The starting design is an 82-residue minibinder whose two helices lie against an outer membrane protein beta-barrel domain-containing protein from Vibrionaceae.

Target sequence: MLKPSQVGLISALCLFSTFALAKGERYGASVNMINIDSINYKQGASGKQDSLRYGIVHTRPIDENNNRWRWWLGLNYLSEDIKAPANGVYQETTNFELRVVPQYALETWSVFTPYLGAGLSLGYSQYSNRWKVDSEGFRYGSQLEDIDQFEVGAVATIGTVIKLGSNPDAHIQIIPQASYILPVVNDGIGGVELSVSLLF

Starting design: SVMKEILKVMKDFIEEVYNDVVRLGGQIADLVQDYLESGDHSDEAFKELEEKIDKKLAESRARFPKDKQKFEDDLLDIAKEN

Computed backbone of the complex, before any changes:
Amino acid sequence: MLKPSQVGLISALCLFSTFALAKGERYGASVNMINIDSINYKQGASGKQDSLRYGIVHTRPIDENNNRWRWWLGLNYLSEDIKAPANGVYQETTNFELRVVPQYALETWSVFTPYLGAGLSLGYSQYSNRWKVDSEGFRYGSQLEDIDQFEVGAVATIGTVIKLGSNPDAHIQIIPQASYILPVVNDGIGGVELSVSLLF
Amino acid sequence: SVMKEILKVMKDFIEEVYNDVVRLGGQIADLVQDYLESGDHSDEAFKELEEKIDKKLAESRARFPKDKQKFEDDLLDIAKEN
């Protein structure tokens, strides 16, 4: 028997895939460097670090009559050791993220189209191999219990589309982007994220 | 568990699409490099480069529906079994 949260997740993932089939859509991949500023801090595992997050991206127009608005839909994966501060908690994390960001295009300048966006990060994180560390950074005591949780973050984005190719129907977009992710449910992964995406 | 199965399907889908896009990026980079290293940068040669890139894009877009279908089928199989 599926739990309501599992039905919701399957439905959201299927909708993500269905959006990828609509006319005018673009698909691609992203490499994201997140400077993690906040992660699971109530469990004492707050550490700052840079981590890579890999994913796929789907974009589509929101309104046929106003081409400035688009959906940015991301499906991302991260697996990392989280550094422990002195007297903190060492842990390993695996995070899966569905990101939904409406974005507004500013004025196009040659091949550049800057944009702004605000949306949501819907994550599921698994924290494992958790240990307290002492004032010298050594692990001590017994291994702490694993944590699995859903996480919600608010996302703000700024970036630019760089269009490569003269064919309006078959061109490449290179998209450098900066994002700010603020955890709002369950102390999830948060911080500043810099990314580059390739869409076609 | 059901959640573990869903996450595996997600990871497999991400990896498959990501790897296809990276491969496409490498192929396009090779085409651009060949053009830049050639002695022929005429409008005609550039147009031929664009056509080669357009062909690679079309081939890549044709593969995505298969990845999408497998992803949906795997998710629906999980739902049916539970």

All structures here are models, and every effect on binding is a prediction drawn from them rather than a measurement.

The binder's first helix lays a mostly hydrophobic face across the target's N-terminal helix and strands, meeting target Leu9, Leu13, Ile56, Leu75 and Phe96. The second helix runs from the target loop around Ser166, past target Phe200 and Tyr27, and back to the N-terminal segment. Each candidate is made from, and compared with, the best design so far, called the working design.

## Candidate 1: M3H

M3H is predicted to bind far worse. Binder Met3, early in the first helix, nestles among target Leu9, Tyr124 and Phe150, whereas histidine keeps only Tyr124. A rigid, polar ring probably fills this hydrophobic site less well than flexible methionine.

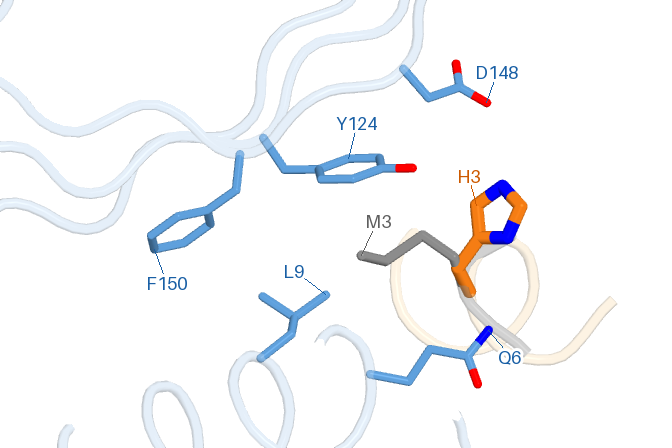
M3H near target Leu9, Tyr124 and Phe150, with the old side chain gray, the new one orange and target residues blue. Dashes in these pictures mark polar contacts in a single prediction; the text goes by what most predictions agree on, which may be fewer bonds.

## Candidate 2: M10R

M10R is computed to be strongly unfavorable. Binder Met10 rests against target Leu13, Leu75 and Phe96, and the arginine variant cannot be placed reliably on the target. The likely cost is burying a charge among nonpolar side chains.

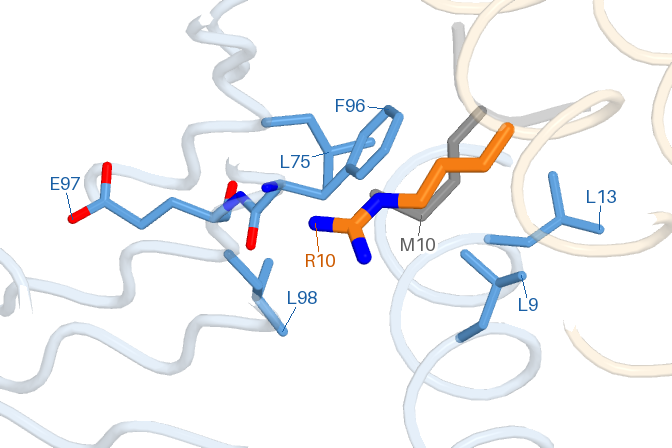
M10R with target Leu13, Leu75 and Phe96.

## Candidate 3: E50R

E50R is expected to reduce affinity. In the second helix, binder Glu50 hydrogen-bonds to target Ser166, which arginine only grazes. Losing that bond may be responsible, although binder Arg61 also stops packing against target Phe200.

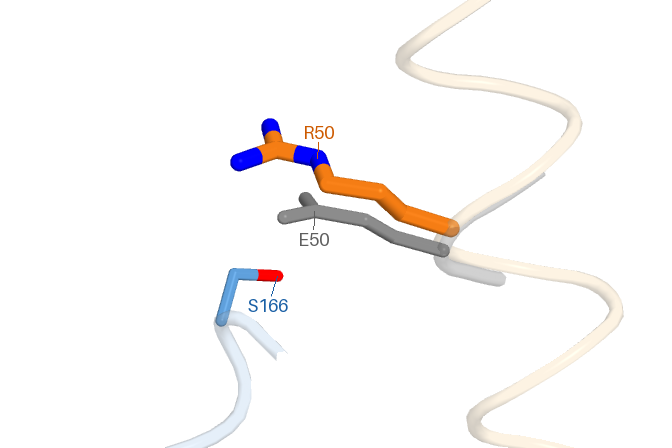
E50R beside target Ser166.

## Candidate 4: R61L

The R61L variant is expected to be a weaker binder. Binder Arg61 both leans on target Phe200 and hydrogen-bonds to its backbone. Leucine preserves the packing but cannot form the bond, suggesting that arginine's polar tip is useful here.

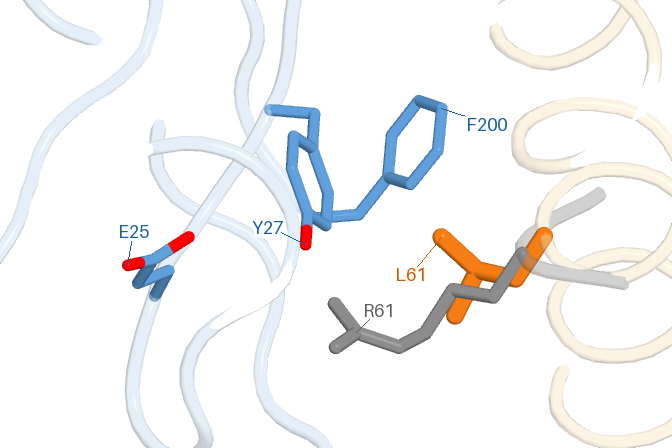
R61L with target Glu25, Tyr27 and Phe200.

## Candidate 5: E50D+E72W+L75F

Together, E50D+E72W+L75F are computed to be unfavorable. The shorter binder Asp50 loses the hydrogen bond to target Ser166, and Trp72 trades a bond to target Ser17 for contact with Cys14. Binder Phe75 meets target Ile10 instead of Leu13 and Cys14, while binder Val2 loses its packing. Either lost bonds or added bulk could be responsible.

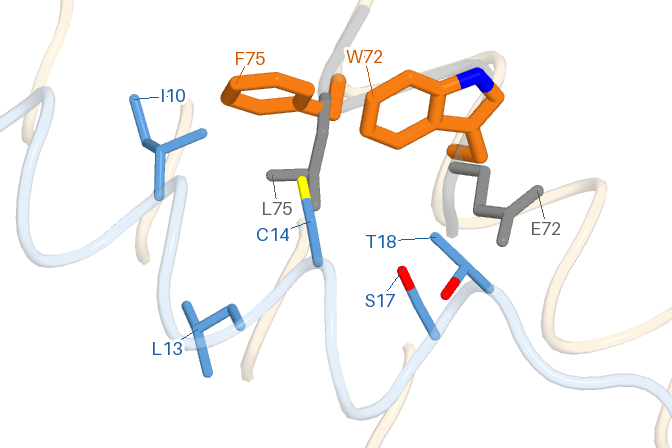
E72W+L75F near target Ile10, Leu13, Cys14 and Ser17.

## Candidate 6: F64Y

F64Y is expected to enhance affinity and is carried forward. Binder Phe64, in the second helix, contacts target Tyr27. Tyrosine retains that contact, reaches target Leu21 and His58, and hydrogen-bonds to the histidine. Nearby, binder Ser60 gains a bond to target Tyr27, though it and binder Arg61 no longer pack against Phe200. The hydroxyl appears to add a polar anchor while preserving the aromatic fit.

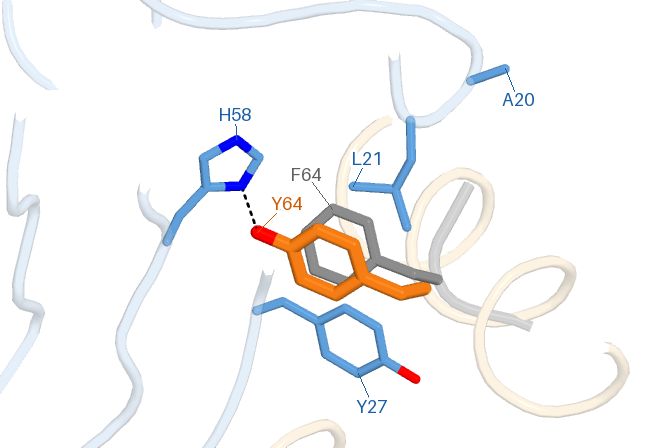
F64Y among target Leu21, Tyr27 and His58.

## Candidate 7: I14V+R61K

With I14V+R61K, the design is predicted to bind worse. Binder Val14, a carbon smaller than isoleucine, keeps target Gly55, Ile56 and Leu75 but loses Tyr54. Binder Lys61 lies against target Tyr27 and Phe200 without the hydrogen bonds seen with arginine. Both changes plausibly contribute, and their effects cannot be separated.

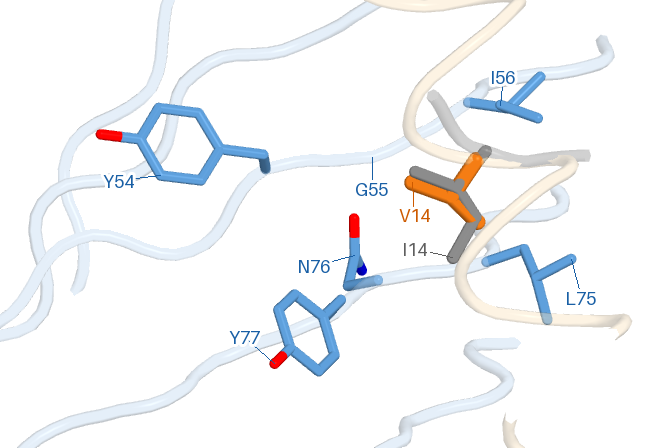
I14V with target Tyr54, Gly55, Ile56 and Leu75.

## Candidate 8: K11L+E50Q+L57I

K11L+E50Q+L57I is computed to be favorable, and all three changes enter the working design. Binder Ile57 adds target Ala170 to the Ile172 and Phe200 contacts made by leucine, and Gln50 preserves the bond to target Ser166. Binder Leu11 stays against target Tyr77 but gives up lysine's hydrogen bond to it and the contact with Phe96. A closer fit at position 57 is one possible explanation, but no change is isolated here.

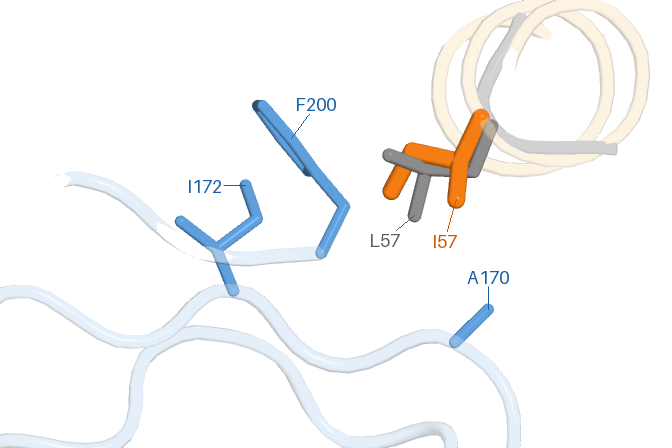
L57I beside target Ala170, Ile172 and Phe200.

## Candidate 9: Y18M

Y18M is expected to reduce affinity sharply. Binder Tyr18, in the first helix, spans the target strand residues Ala29, Val31 and Tyr54. Methionine misses Val31, and binder Ile14, Val21 and Ile28 also lose some packing. The broad ring may help seat this whole stretch of helix.

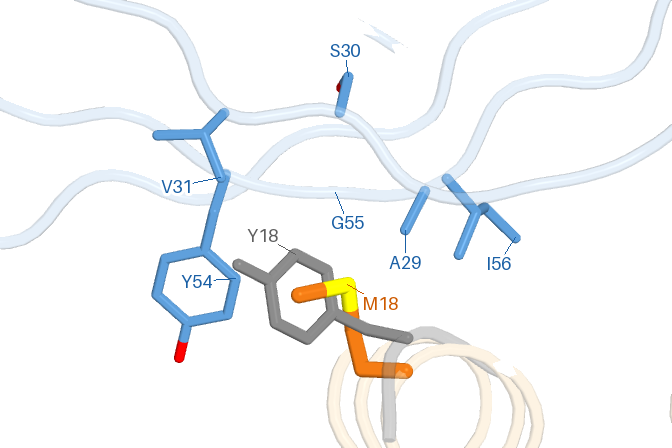
Y18M near target Ala29, Val31 and Tyr54.

## Candidate 10: I57V+K68I+E72R

I57V+K68I+E72R leaves predicted binding about the same and is not kept. Binder Val57 retains target Phe200 but loses Ala170 and Ile172. Binder Ile68 stays on target Ser17 without lysine's bond to the Phe19 backbone, and position 72 remains in glancing contact. A backbone hydrogen bond gained between binder Asn82 and target Met1 might compensate, but the contacts do not clearly explain the result.

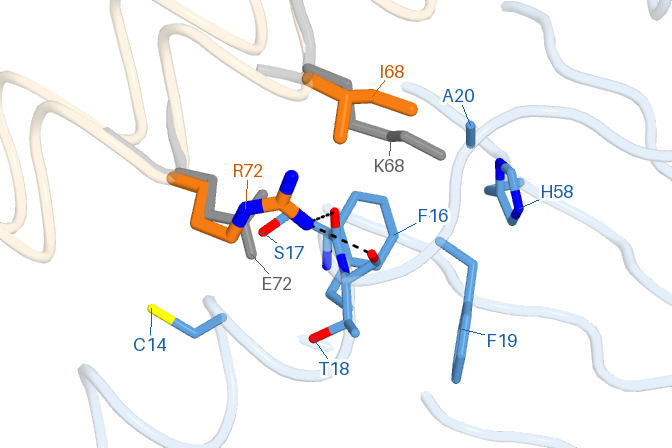
K68I+E72R with target Cys14, Ser17, Thr18 and Phe19.

## Candidate 11: E72T

E72T is computed to be roughly neutral, so the working design stands. Binder Glu72 only brushes target Ser17 and Thr18 in that design, whereas threonine sits against Ser17 and hydrogen-bonds to it. Such a bond may gain little over bonding to water.

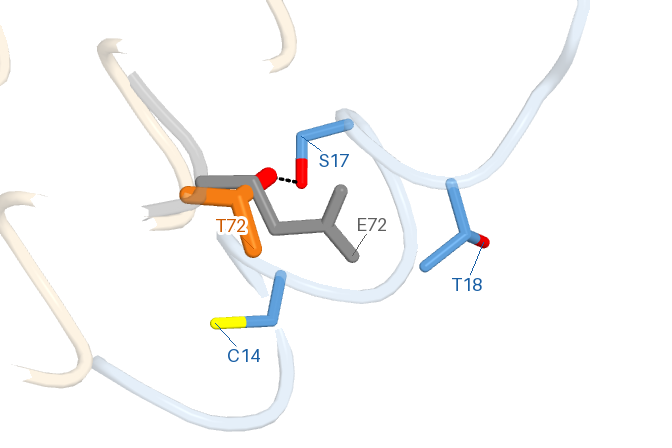
E72T beside target Cys14, Ser17 and Thr18.

## Candidate 12: L24Y+E72S

L24Y+E72S is expected to have little effect on affinity and is set aside. Binder Tyr24 touches target Phe200 just as leucine does, so the larger ring finds no new partner. Binder Ser72 skims target Cys14 and Ser17, engaging as lightly as the glutamate it replaces.

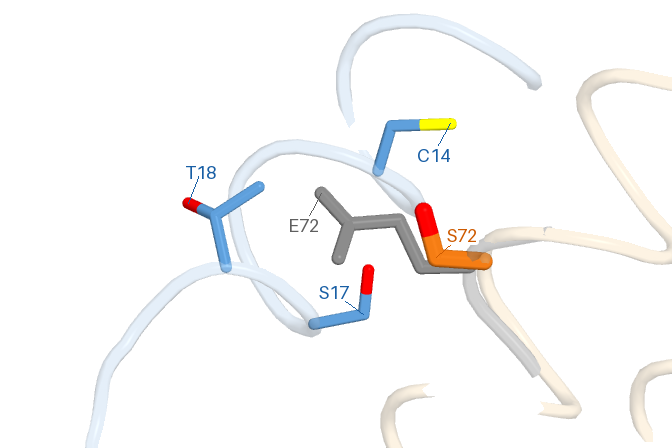
E72S near target Cys14, Ser17 and Thr18.

## Candidate 13: L24T+K68A

The L24T+K68A variant is expected to be a stronger binder and becomes the working design. Binder Thr24 maintains contact with target Phe200, while Ala68 gives up lysine's packing against target Ser17 and its bond to the Phe19 backbone. The gains lie elsewhere: binder Asp54, Arg61 and Phe71 now pack against target Ala170, Phe200 and Phe16, respectively. Smaller side chains may let neighboring residues settle closer, though neither change can be credited alone.

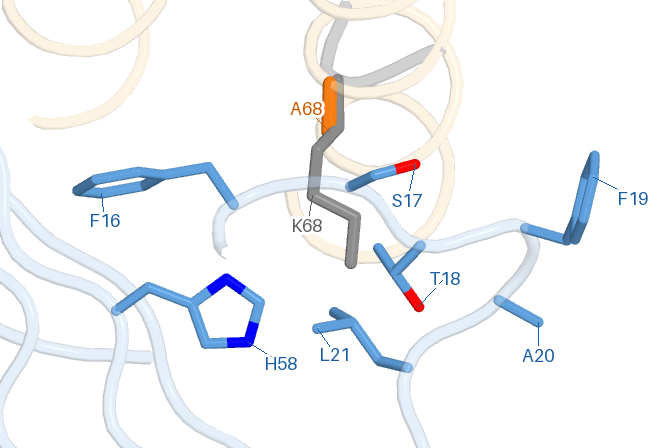
K68A with target Phe16, Ser17, Thr18 and Phe19.

## Candidate 14: Q69F

Q69F is predicted to bind about equally well and is not adopted. Glutamine and phenylalanine at binder position 69 both rest on the target loop residue Phe19, so an aromatic partner seems to offer no advantage.

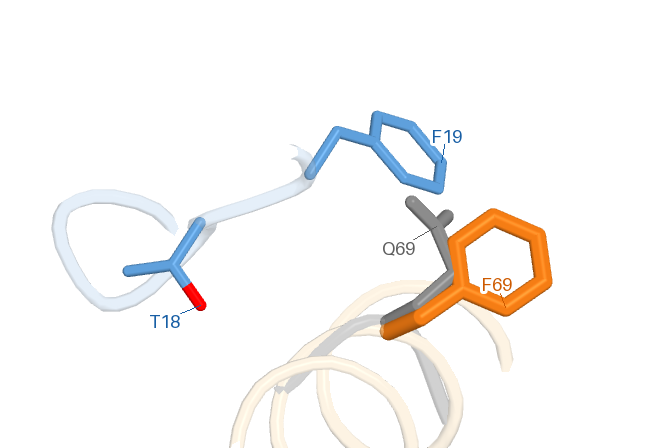
Q69F beside target Thr18 and Phe19.

## Candidate 15: M10V

For M10V, computed binding is essentially unchanged, and methionine stays. Binder Val10 still reaches target Leu13, Leu75 and Phe96. Set against the arginine result, this suggests that nonpolar character matters more here than length.

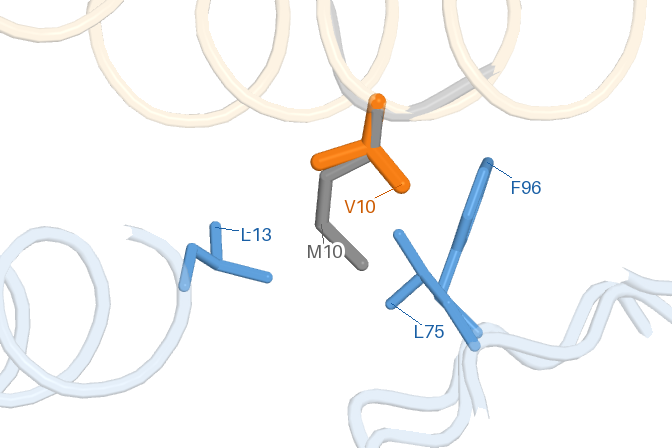
M10V among target Leu13, Leu75 and Phe96.

## Candidate 16: L11K

The reversion L11K is computed to be about neutral, and leucine is retained. Binder Lys11 keeps target Tyr77 and regains Phe96, while binder Asp54 loses its hold on target Asn167 and Ala170. Lysine's aliphatic stem can apparently stand in for leucine, which hints that K11L was not the main source of the gain in candidate 8.

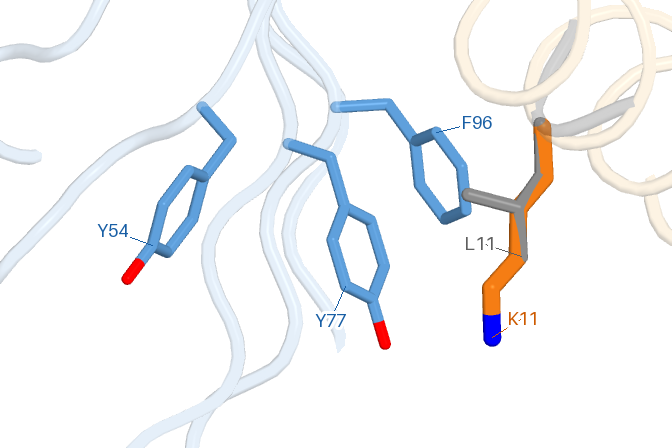
L11K with target Tyr54, Tyr77 and Phe96.

## Candidate 17: M10I+P65R+A68L

M10I+P65R+A68L is expected to leave affinity much as it is, and the working design remains. Binder Ile10 keeps methionine's hydrophobic partners. At binder position 65, proline touches target Ala20 and Leu21, whereas arginine loses Ala20 but bonds to the Leu21 backbone. Binder Leu68 packs against target Phe16, which alanine scarcely reaches. These effects may be small or may cancel.

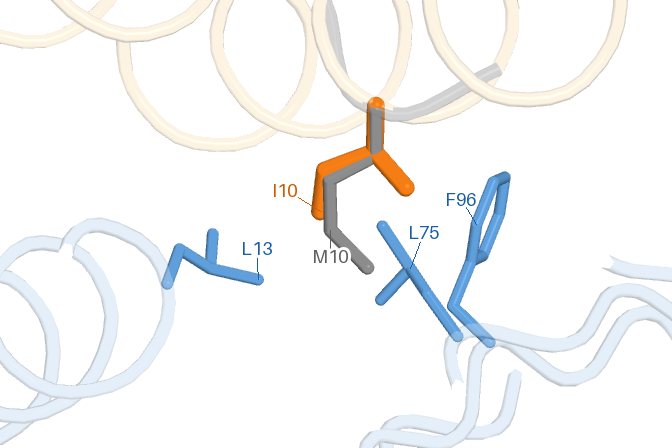
M10I near target Leu13, Leu75 and Phe96.

## Candidate 18: M10R+I14R+E72K

M10R+I14R+E72K is predicted to bind far worse and is rejected. In the working design, binder Met10 and Ile14 cover the hydrophobic patch around target Leu75, and Glu72 bonds to target Ser17. The variant has no dependable binding geometry, so its contacts are unknown. Charge in that patch is the likely problem, since M10R alone was strongly unfavorable in the starting model.

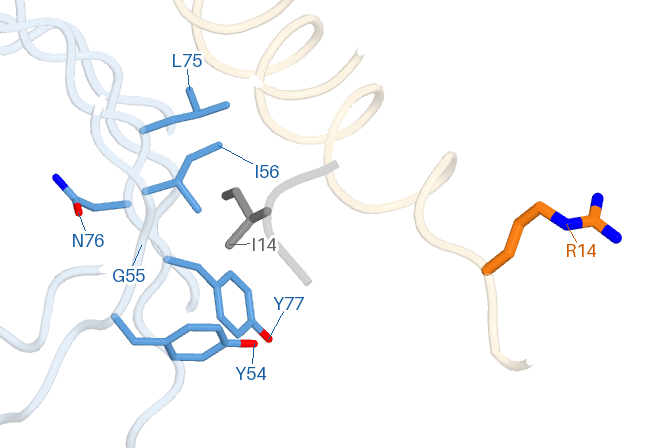
I14R, with the variant laid onto the working design's pose, near target Tyr54, Ile56 and Leu75.

## The final design and the target's preferences

The best design overall is candidate 13, which carries K11L+L24T+E50Q+L57I+F64Y+K68A. It is predicted to bind far better than the starting design, and its interface is modeled with confidence.

Final design: SVMKEILKVMLDFIEEVYNDVVRTGGQIADLVQDYLESGDHSDEAFKELQEKIDKKIAESRARYPKDAQKFEDDLLDIAKEN

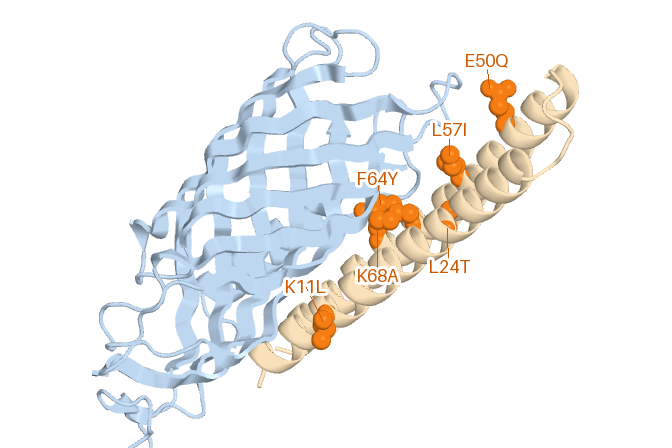
The final complex, with the target pale blue, the binder pale orange and side chains that differ from the start as orange spheres.

The predictions favor a first helix with a continuous hydrophobic face: methionine at binder position 3, methionine, valine or isoleucine at 10, and the ring of Tyr18 across the target strands. Isoleucine is the safest choice at 14, although its alternatives appear only alongside other changes.

On the second helix, they favor packing combined with well-placed hydrogen bonds. Binder Tyr64 bonds to target His58, Arg61 reaches the target backbone at Glu25 and Phe200, and Ile57 fits against target Ala170, Ile172 and Phe200. Glutamate or glutamine suits binder position 50, though its bond to target Ser166 is absent from the final model. Small residues at binder positions 24 and 68 are favored as a pair, while 11, 69 and 72 tolerate some variety.

The models argue against arginine in the hydrophobic patch or at binder position 50, histidine at 3, trading the ring at 18 for methionine, and giving up the hydrogen bonds of Arg61.